The starting design is a 63-residue minibinder modelled against a lipoprotein from Salmonella enterica.

Target: MKLKLGAIFLLSFLLTGCKKDPQDKFVEQCVDSGNASISACKCMFGRLKLRLPEDQIIEYSKVKVPLSLTFNEMNDFKKHYPIALFNANYYCRTNYN

Starting design: NSSASENDARILQLVIKIIQRFGFENERERRLFFRGHQYYEQYVDGKISAEEAIRLFEEVLRQ

Folding the sequences together gives this model.
Amino acid sequence: MKLKLGAIFLLSFLLTGCKKDPQDKFVEQCVDSGNASISACKCMFGRLKLRLPEDQIIEYSKVKVPLSLTFNEMNDFKKHYPIALFNANYYCRTNYN
Amino acid sequence: NSSASENDARILQLVIKIIQRFGFENERERRLFFRGHQYYEQYVDGKISAEEAIRLFEEVLRQ
Repeated sequence: MKLKLGAIFLLSFLLTGCKKDPQDKFVEQCVDSGNASISACKCMFGRLKLRLPEDQIIEYSKVKVPLSLTFNEMNDFKKHYPIALFNANYYCRTNYN
Repeated sequence: NSSASENDARILQLVIKIIQRFGFENERERRLFFRGHQYYEQYVDGKISAEEAIRLFEEVLRQ
């Protein structure tokens, strides 16, 4: 009885552990690039969230450009996202690398 | 789609590559990172064309 209940809790933990939140996804990709520590990558995620929606942060960390943006959305993205990336890298990789 | 759309995609890819390749471990890489940033600012401010920006980003990546 107790071993079966413990196994059920362990299975629930494993299933929950397979679920990645947006921060963990970003940090994994960011560290994979090889130019930033885990701490710097966590810092960058937090700073990017001040400027950008989470889905854009995750998508753009993969060196991809979204294909579904309207002209106005693309113009806004061009003005904000690359600058936000440069600034986040300046701050976080200077202070946490 | 127009060549402007293709240039936008190319520029964003080049910018992301510069950010990922050059870090802050030494002065050379730090300088190349800041140069990429300056060129992108010039591009979005309309001071250089998309074609000139692409050439400059490619030169940074060749270092």

The binder rests on the target through two helices and the loop between them. On helix 1, D8 forms a salt bridge with the target's K78, L12 lies against its V65, F77 and P82, and I19 meets its L85, F86 and N89. The loop's F24 covers the target's N89, Y90 and R93. From helix 2, F33 and H37 contact the target's F86, while Y40 reaches its K78, P82 and I83. All structures and binding outcomes here come from computation, not from measurement.

## Variant 1

What does S5R do on helix 1?

Prediction: It is predicted to bind better and becomes the working design. Serine makes no lasting contact, whereas the longer arginine hydrogen-bonds to the backbone of the target's L69. That bond probably outweighs binder L12 losing the target's P82.

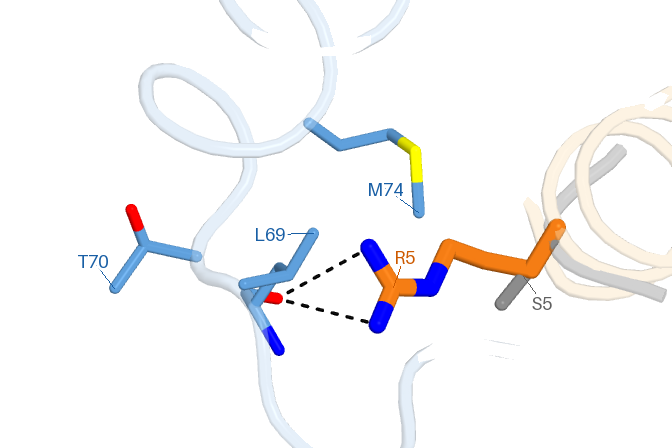
S5R near the target's L69, T70 and M74, with the old side chain gray, the new one orange and target residues blue. Each close-up shows one of several predicted models, with close polar atoms joined by dashes; the text goes by what most predictions agree on, which may be fewer bonds.

## Variant 2

How does F24Q+Y40S fare?

Prediction: It is predicted to bind far worse and is dropped. No reliable pose emerges. The loop's F24 covered the target's N89, Y90 and R93, and helix 2's Y40 its P82, I83 and F86. Smaller polar groups likely cannot replace that packing, though either mutation could be responsible.

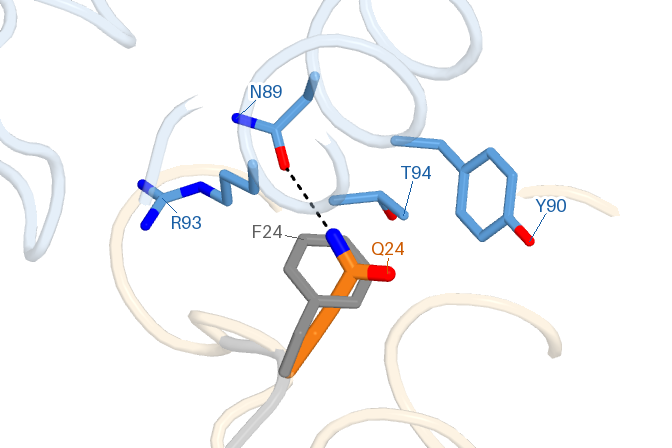
F24Q beside the target's N89, Y90, R93 and T94.

## Variant 3

What follows from R5F?

Prediction: This mutation is predicted to destabilize the complex, so R5 stays. Phenylalanine contacts the target's M74 but cannot hydrogen-bond to its L69 backbone. Extra packing by binder L12 and Y40 apparently fails to compensate.

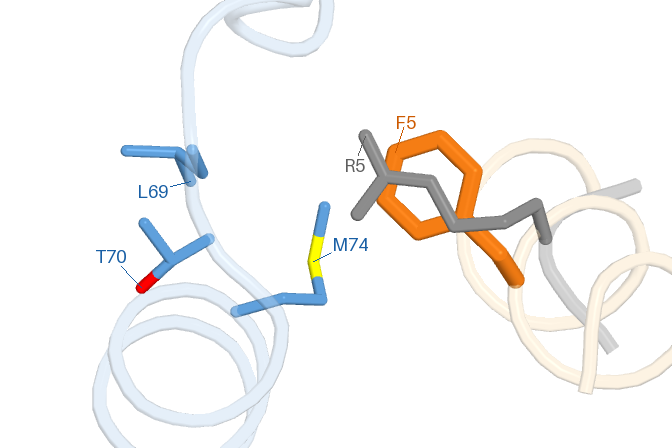
R5F with the target's L69, T70 and M74.

## Variant 4

Does S3T, early in helix 1, matter?

Prediction: The variant is predicted to bind about as well and is not kept. Neither side chain holds a contact with the target, so the added methyl probably has nothing to engage.

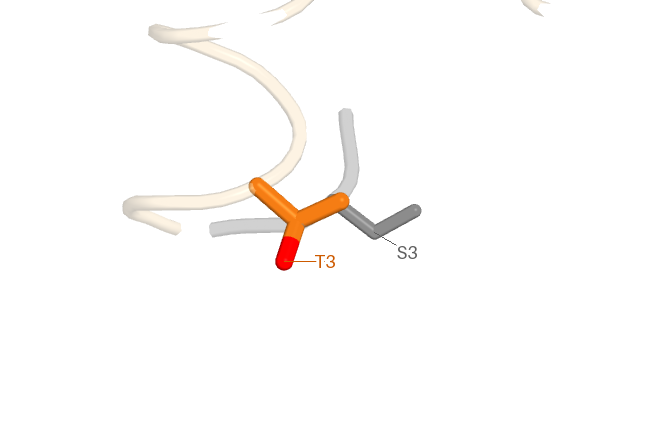
S3T, with no target residue near enough to draw.

## Variant 5

What happens with L12Y on helix 1?

Prediction: Tyrosine is predicted to stabilize the complex and is carried forward. Leucine was contacting the target's F77, while the ring also reaches V63, Y81 and P82, seemingly filling this hydrophobic pocket more fully. Binder R5 and A9 gain the target's L67 and P66 respectively, although binder I16 loses the target's V63.

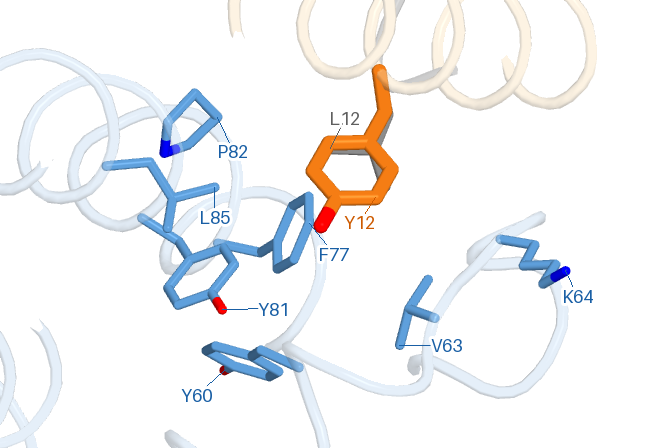
L12Y among target residues including V63, F77, Y81 and P82.

## Variant 6

How does helix 2 take F33V+F34L?

Prediction: The pair is predicted to bind worse and is set aside. V33 keeps the target's F86 but trades N89 for Y90, which L34 contacts as F34 did. Binder F24 also loses the target's N89. New helix 1 contacts apparently cannot offset the smaller side chains, whose separate effects are unresolved.

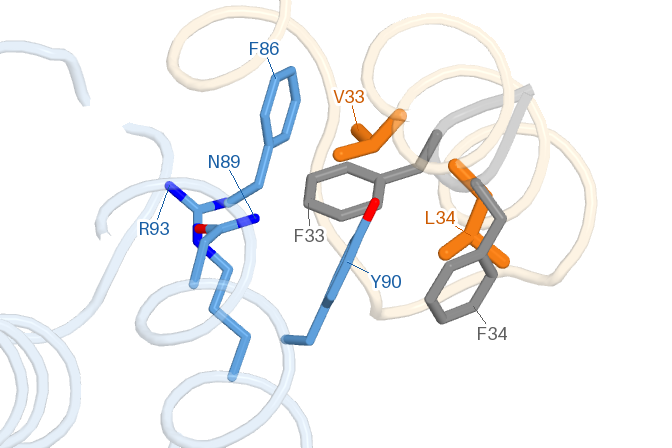
F33V+F34L facing the target's F86, N89, Y90 and R93.

## Variant 7

And F33W by itself?

Prediction: It is predicted to destabilize the complex greatly, so F33 remains. Like valine, tryptophan contacts the target's F86 and Y90 without N89, and binder F24 again loses N89. This suggests a site sensitive to side-chain size and shape.

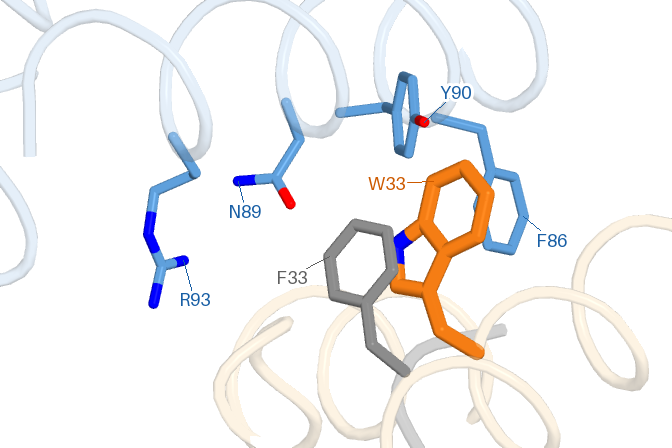
F33W facing the target's F86, N89, Y90 and R93.

## Variant 8

What comes of Q13L+I19L on helix 1?

Prediction: This variant is predicted to bind much worse and is discarded. It has no dependable pose. Q13 only grazed the target's K64 and V65, while I19 sat against its L85, F86 and N89. Altered branching at position 19 is a plausible but unisolated cause.

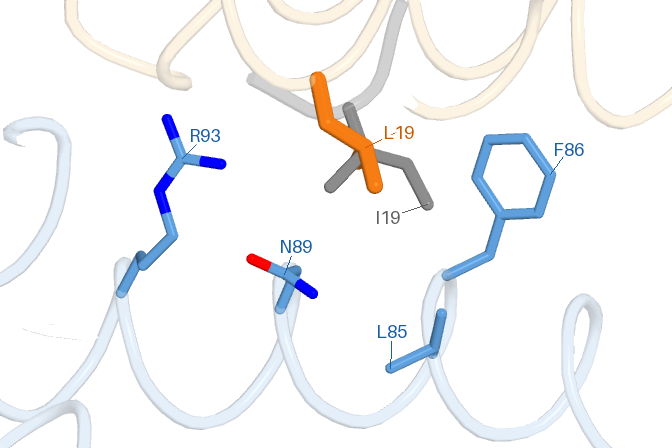
I19L overlaid on the earlier pose, near the target's L85, F86, N89 and R93.

## Variant 9

What is the effect of F34W+V44L on helix 2?

Prediction: Predicted binding is essentially unchanged, and the working design stands. W34 gives up phenylalanine's contact with the target's Y90, while L44 reaches its K79, where valine only brushed K78. Binder R5 loses the target's L67. Gains and losses may cancel.

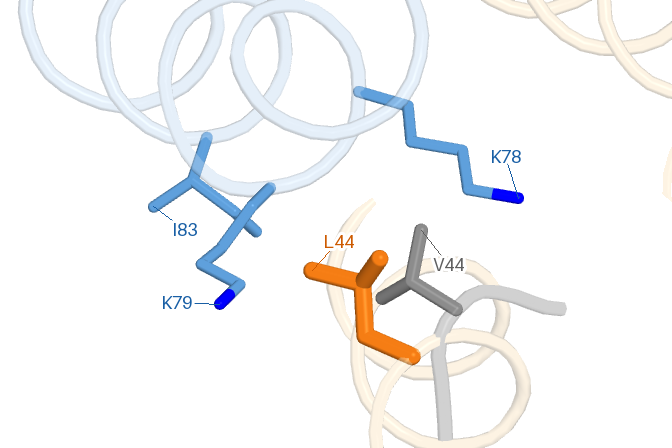
V44L near the target's K78, K79 and I83.

## Variant 10

Where does Y12H lead?

Prediction: Histidine is predicted to destabilize the complex severely, so Y12 is retained. The binder finds no convincing pose. The smaller, more polar ring probably suits the target's V63, F77, Y81 and P82 less than either tyrosine or leucine.

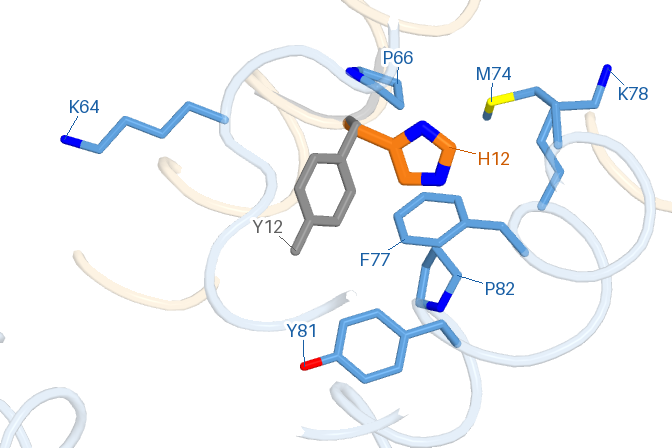
Y12H overlaid on the earlier pose, near the target's F77, Y81 and P82.

## Variant 11

What about I19F+G23M, in helix 1 and the loop?

Prediction: Together they are predicted to bind far worse, and neither is kept. F19 preserves isoleucine's partners. G23 skimmed the target's R93, whereas M23 contacts its N35, and binder Y12 loses the target's V63. Crowding or lost glycine flexibility may contribute, but the contacts explain little.

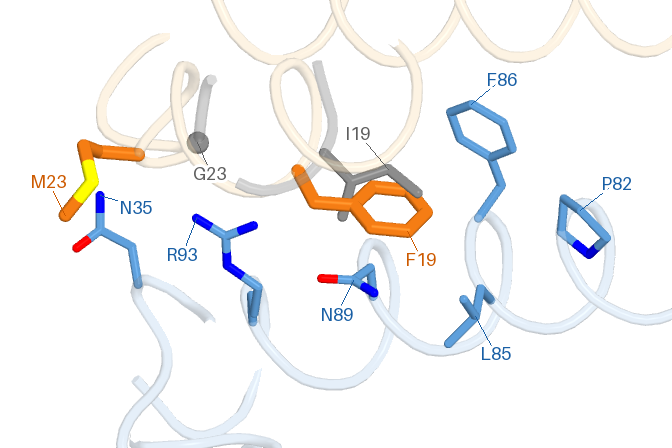
I19F+G23M among target residues including N35, L85, F86, N89 and R93.

## Variant 12

How does V15I+V44D turn out?

Prediction: It is predicted to destabilize the complex sharply and is left behind. On helix 1, I15 adds the target's P82 to valine's F86 contact. D44, like V44, hardly meets the target's K78. These contacts do not account for the drop.

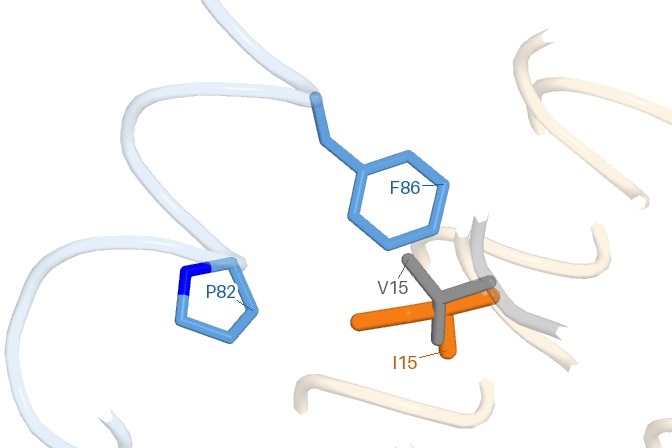
V15I beside the target's P82 and F86.

## Variant 13

What does F24P+F34L bring?

Prediction: This pair is predicted to bind better, and both mutations join the working design. P24 keeps the target's Y90 and R93 and exchanges N89 for T94, while L34 stays on Y90. Binder E25 gains a salt bridge to the target's R93 and binder R30 contacts its Y90, though R5 loses the target's L67. Proline may set the loop in a useful shape, but neither mutation is tested alone.

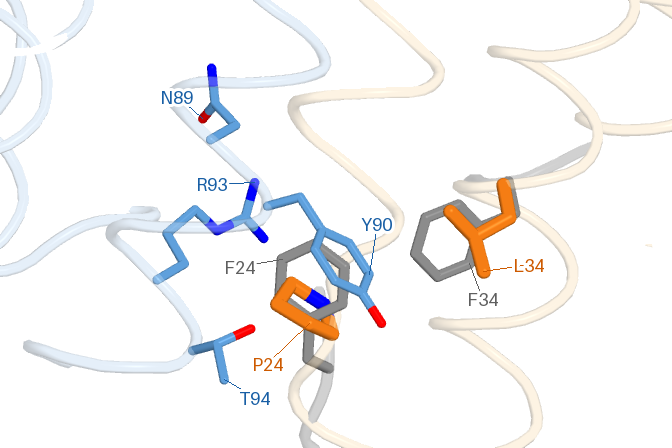
F24P+F34L with the target's N89, Y90, R93 and T94.

## Variant 14

What changes with Y40K?

Prediction: Lysine is predicted to bind far worse, so Y40 stays. No credible pose remains. Tyrosine hydrogen-bonded to the target's K78 backbone and covered its P82, I83 and F86. A flexible, charged chain is likely a poor match for that nonpolar patch.

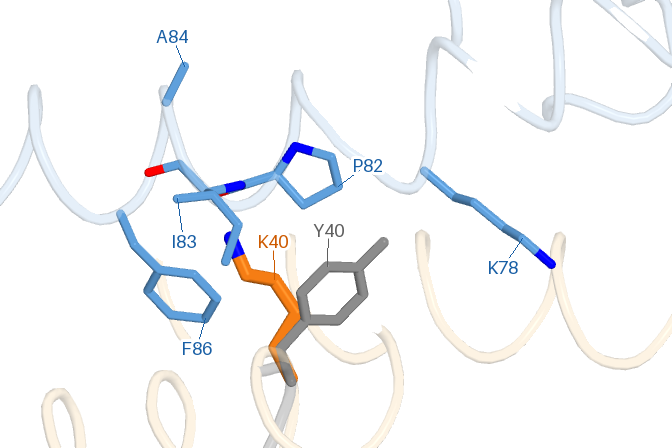
Y40K overlaid on the earlier pose, near the target's K78, P82, I83 and F86.

## Variant 15

How does the complex respond to Y12D+H37L?

Prediction: The pair is predicted to destabilize it heavily and is not adopted. The pose becomes uncertain. Y12 lay against the target's V63, P66, F77, Y81 and P82, and H37 against its F86. Placing a charge in that pocket is probably costly, but H37L may contribute too.

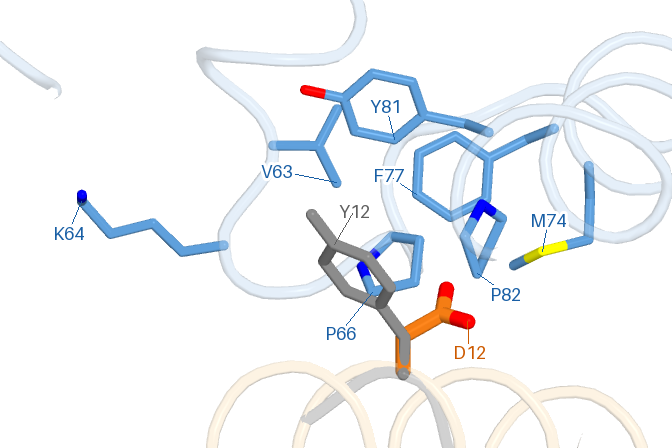
Y12D overlaid on the earlier pose, near the target's V63, P66, F77, Y81 and P82.

## Variant 16

Does V44T make a difference?

Prediction: It is predicted to bind much as before, so V44 remains. Threonine resembles valine in shape and likewise only grazes the target's K78. Binder D8 stops packing against that lysine, with little apparent effect.

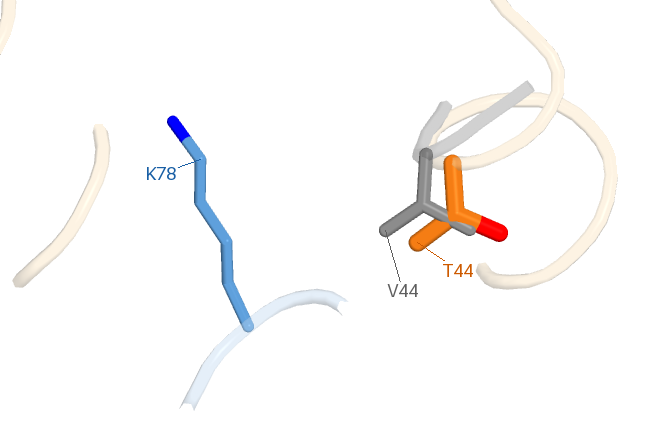
V44T beside the target's K78.

## Variant 17

What results from E6Q+V44A?

Prediction: The combination is predicted to stabilize the complex and is kept. Before and after, helix 1's position 6 only brushes the target's L67, and position 44 its K78. The contacts do not explain the gain, and neither mutation can be credited alone.

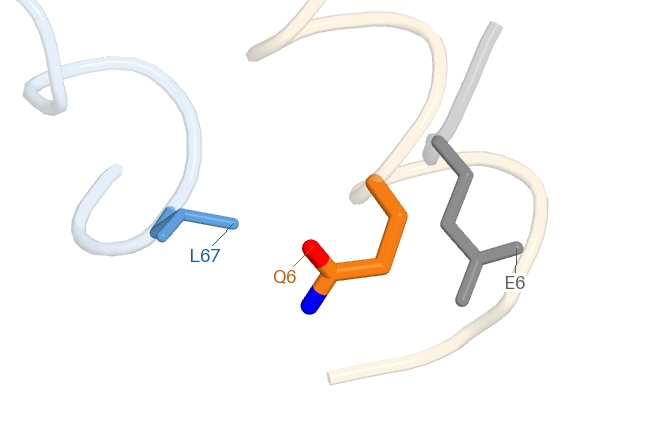
E6Q beside the target's L67.

## The resulting design

The best design carries S5R+E6Q+L12Y+F24P+F34L+V44A. It is predicted to bind far better than the start, with a confidently modelled interface.

Final design: NSSARQNDARIYQLVIKIIQRFGPENERERRLFLRGHQYYEQYADGKISAEEAIRLFEEVLRQ

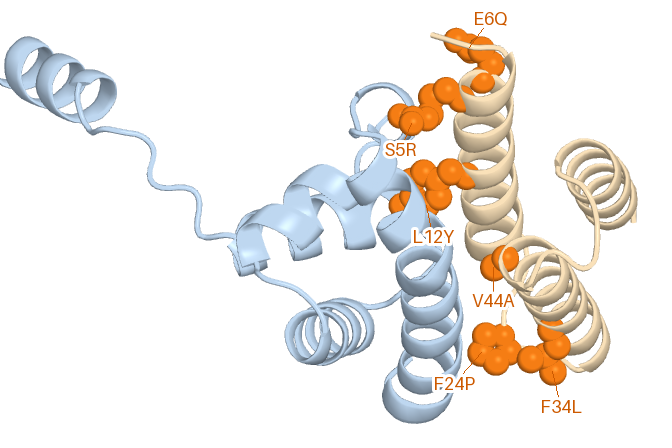
The whole final complex, with the target pale blue, the binder pale orange and side chains that differ from the start as orange spheres.

## What this target wants

The predictions favor tyrosine at binder position 12, filling the pocket around the target's V63, F77, Y81 and P82, and at position 40, covering its P82, I83 and F86. At position 5 they favor arginine, which can hydrogen-bond to the target's backbone at L69.

Around the target's F86 and N89, they favor keeping binder F33 and, less certainly, I19, V15 and H37, which were changed only in pairs. Binder P24 with L34 suits the surface around the target's Y90, with binder E25 pairing with its R93. Q6 with A44 is also favored, for unclear reasons.

The predictions argue against histidine at binder position 12, lysine at 40, phenylalanine at 5 and tryptophan at 33. More tentatively, they disfavor other small polar or charged replacements for Y12 and Y40.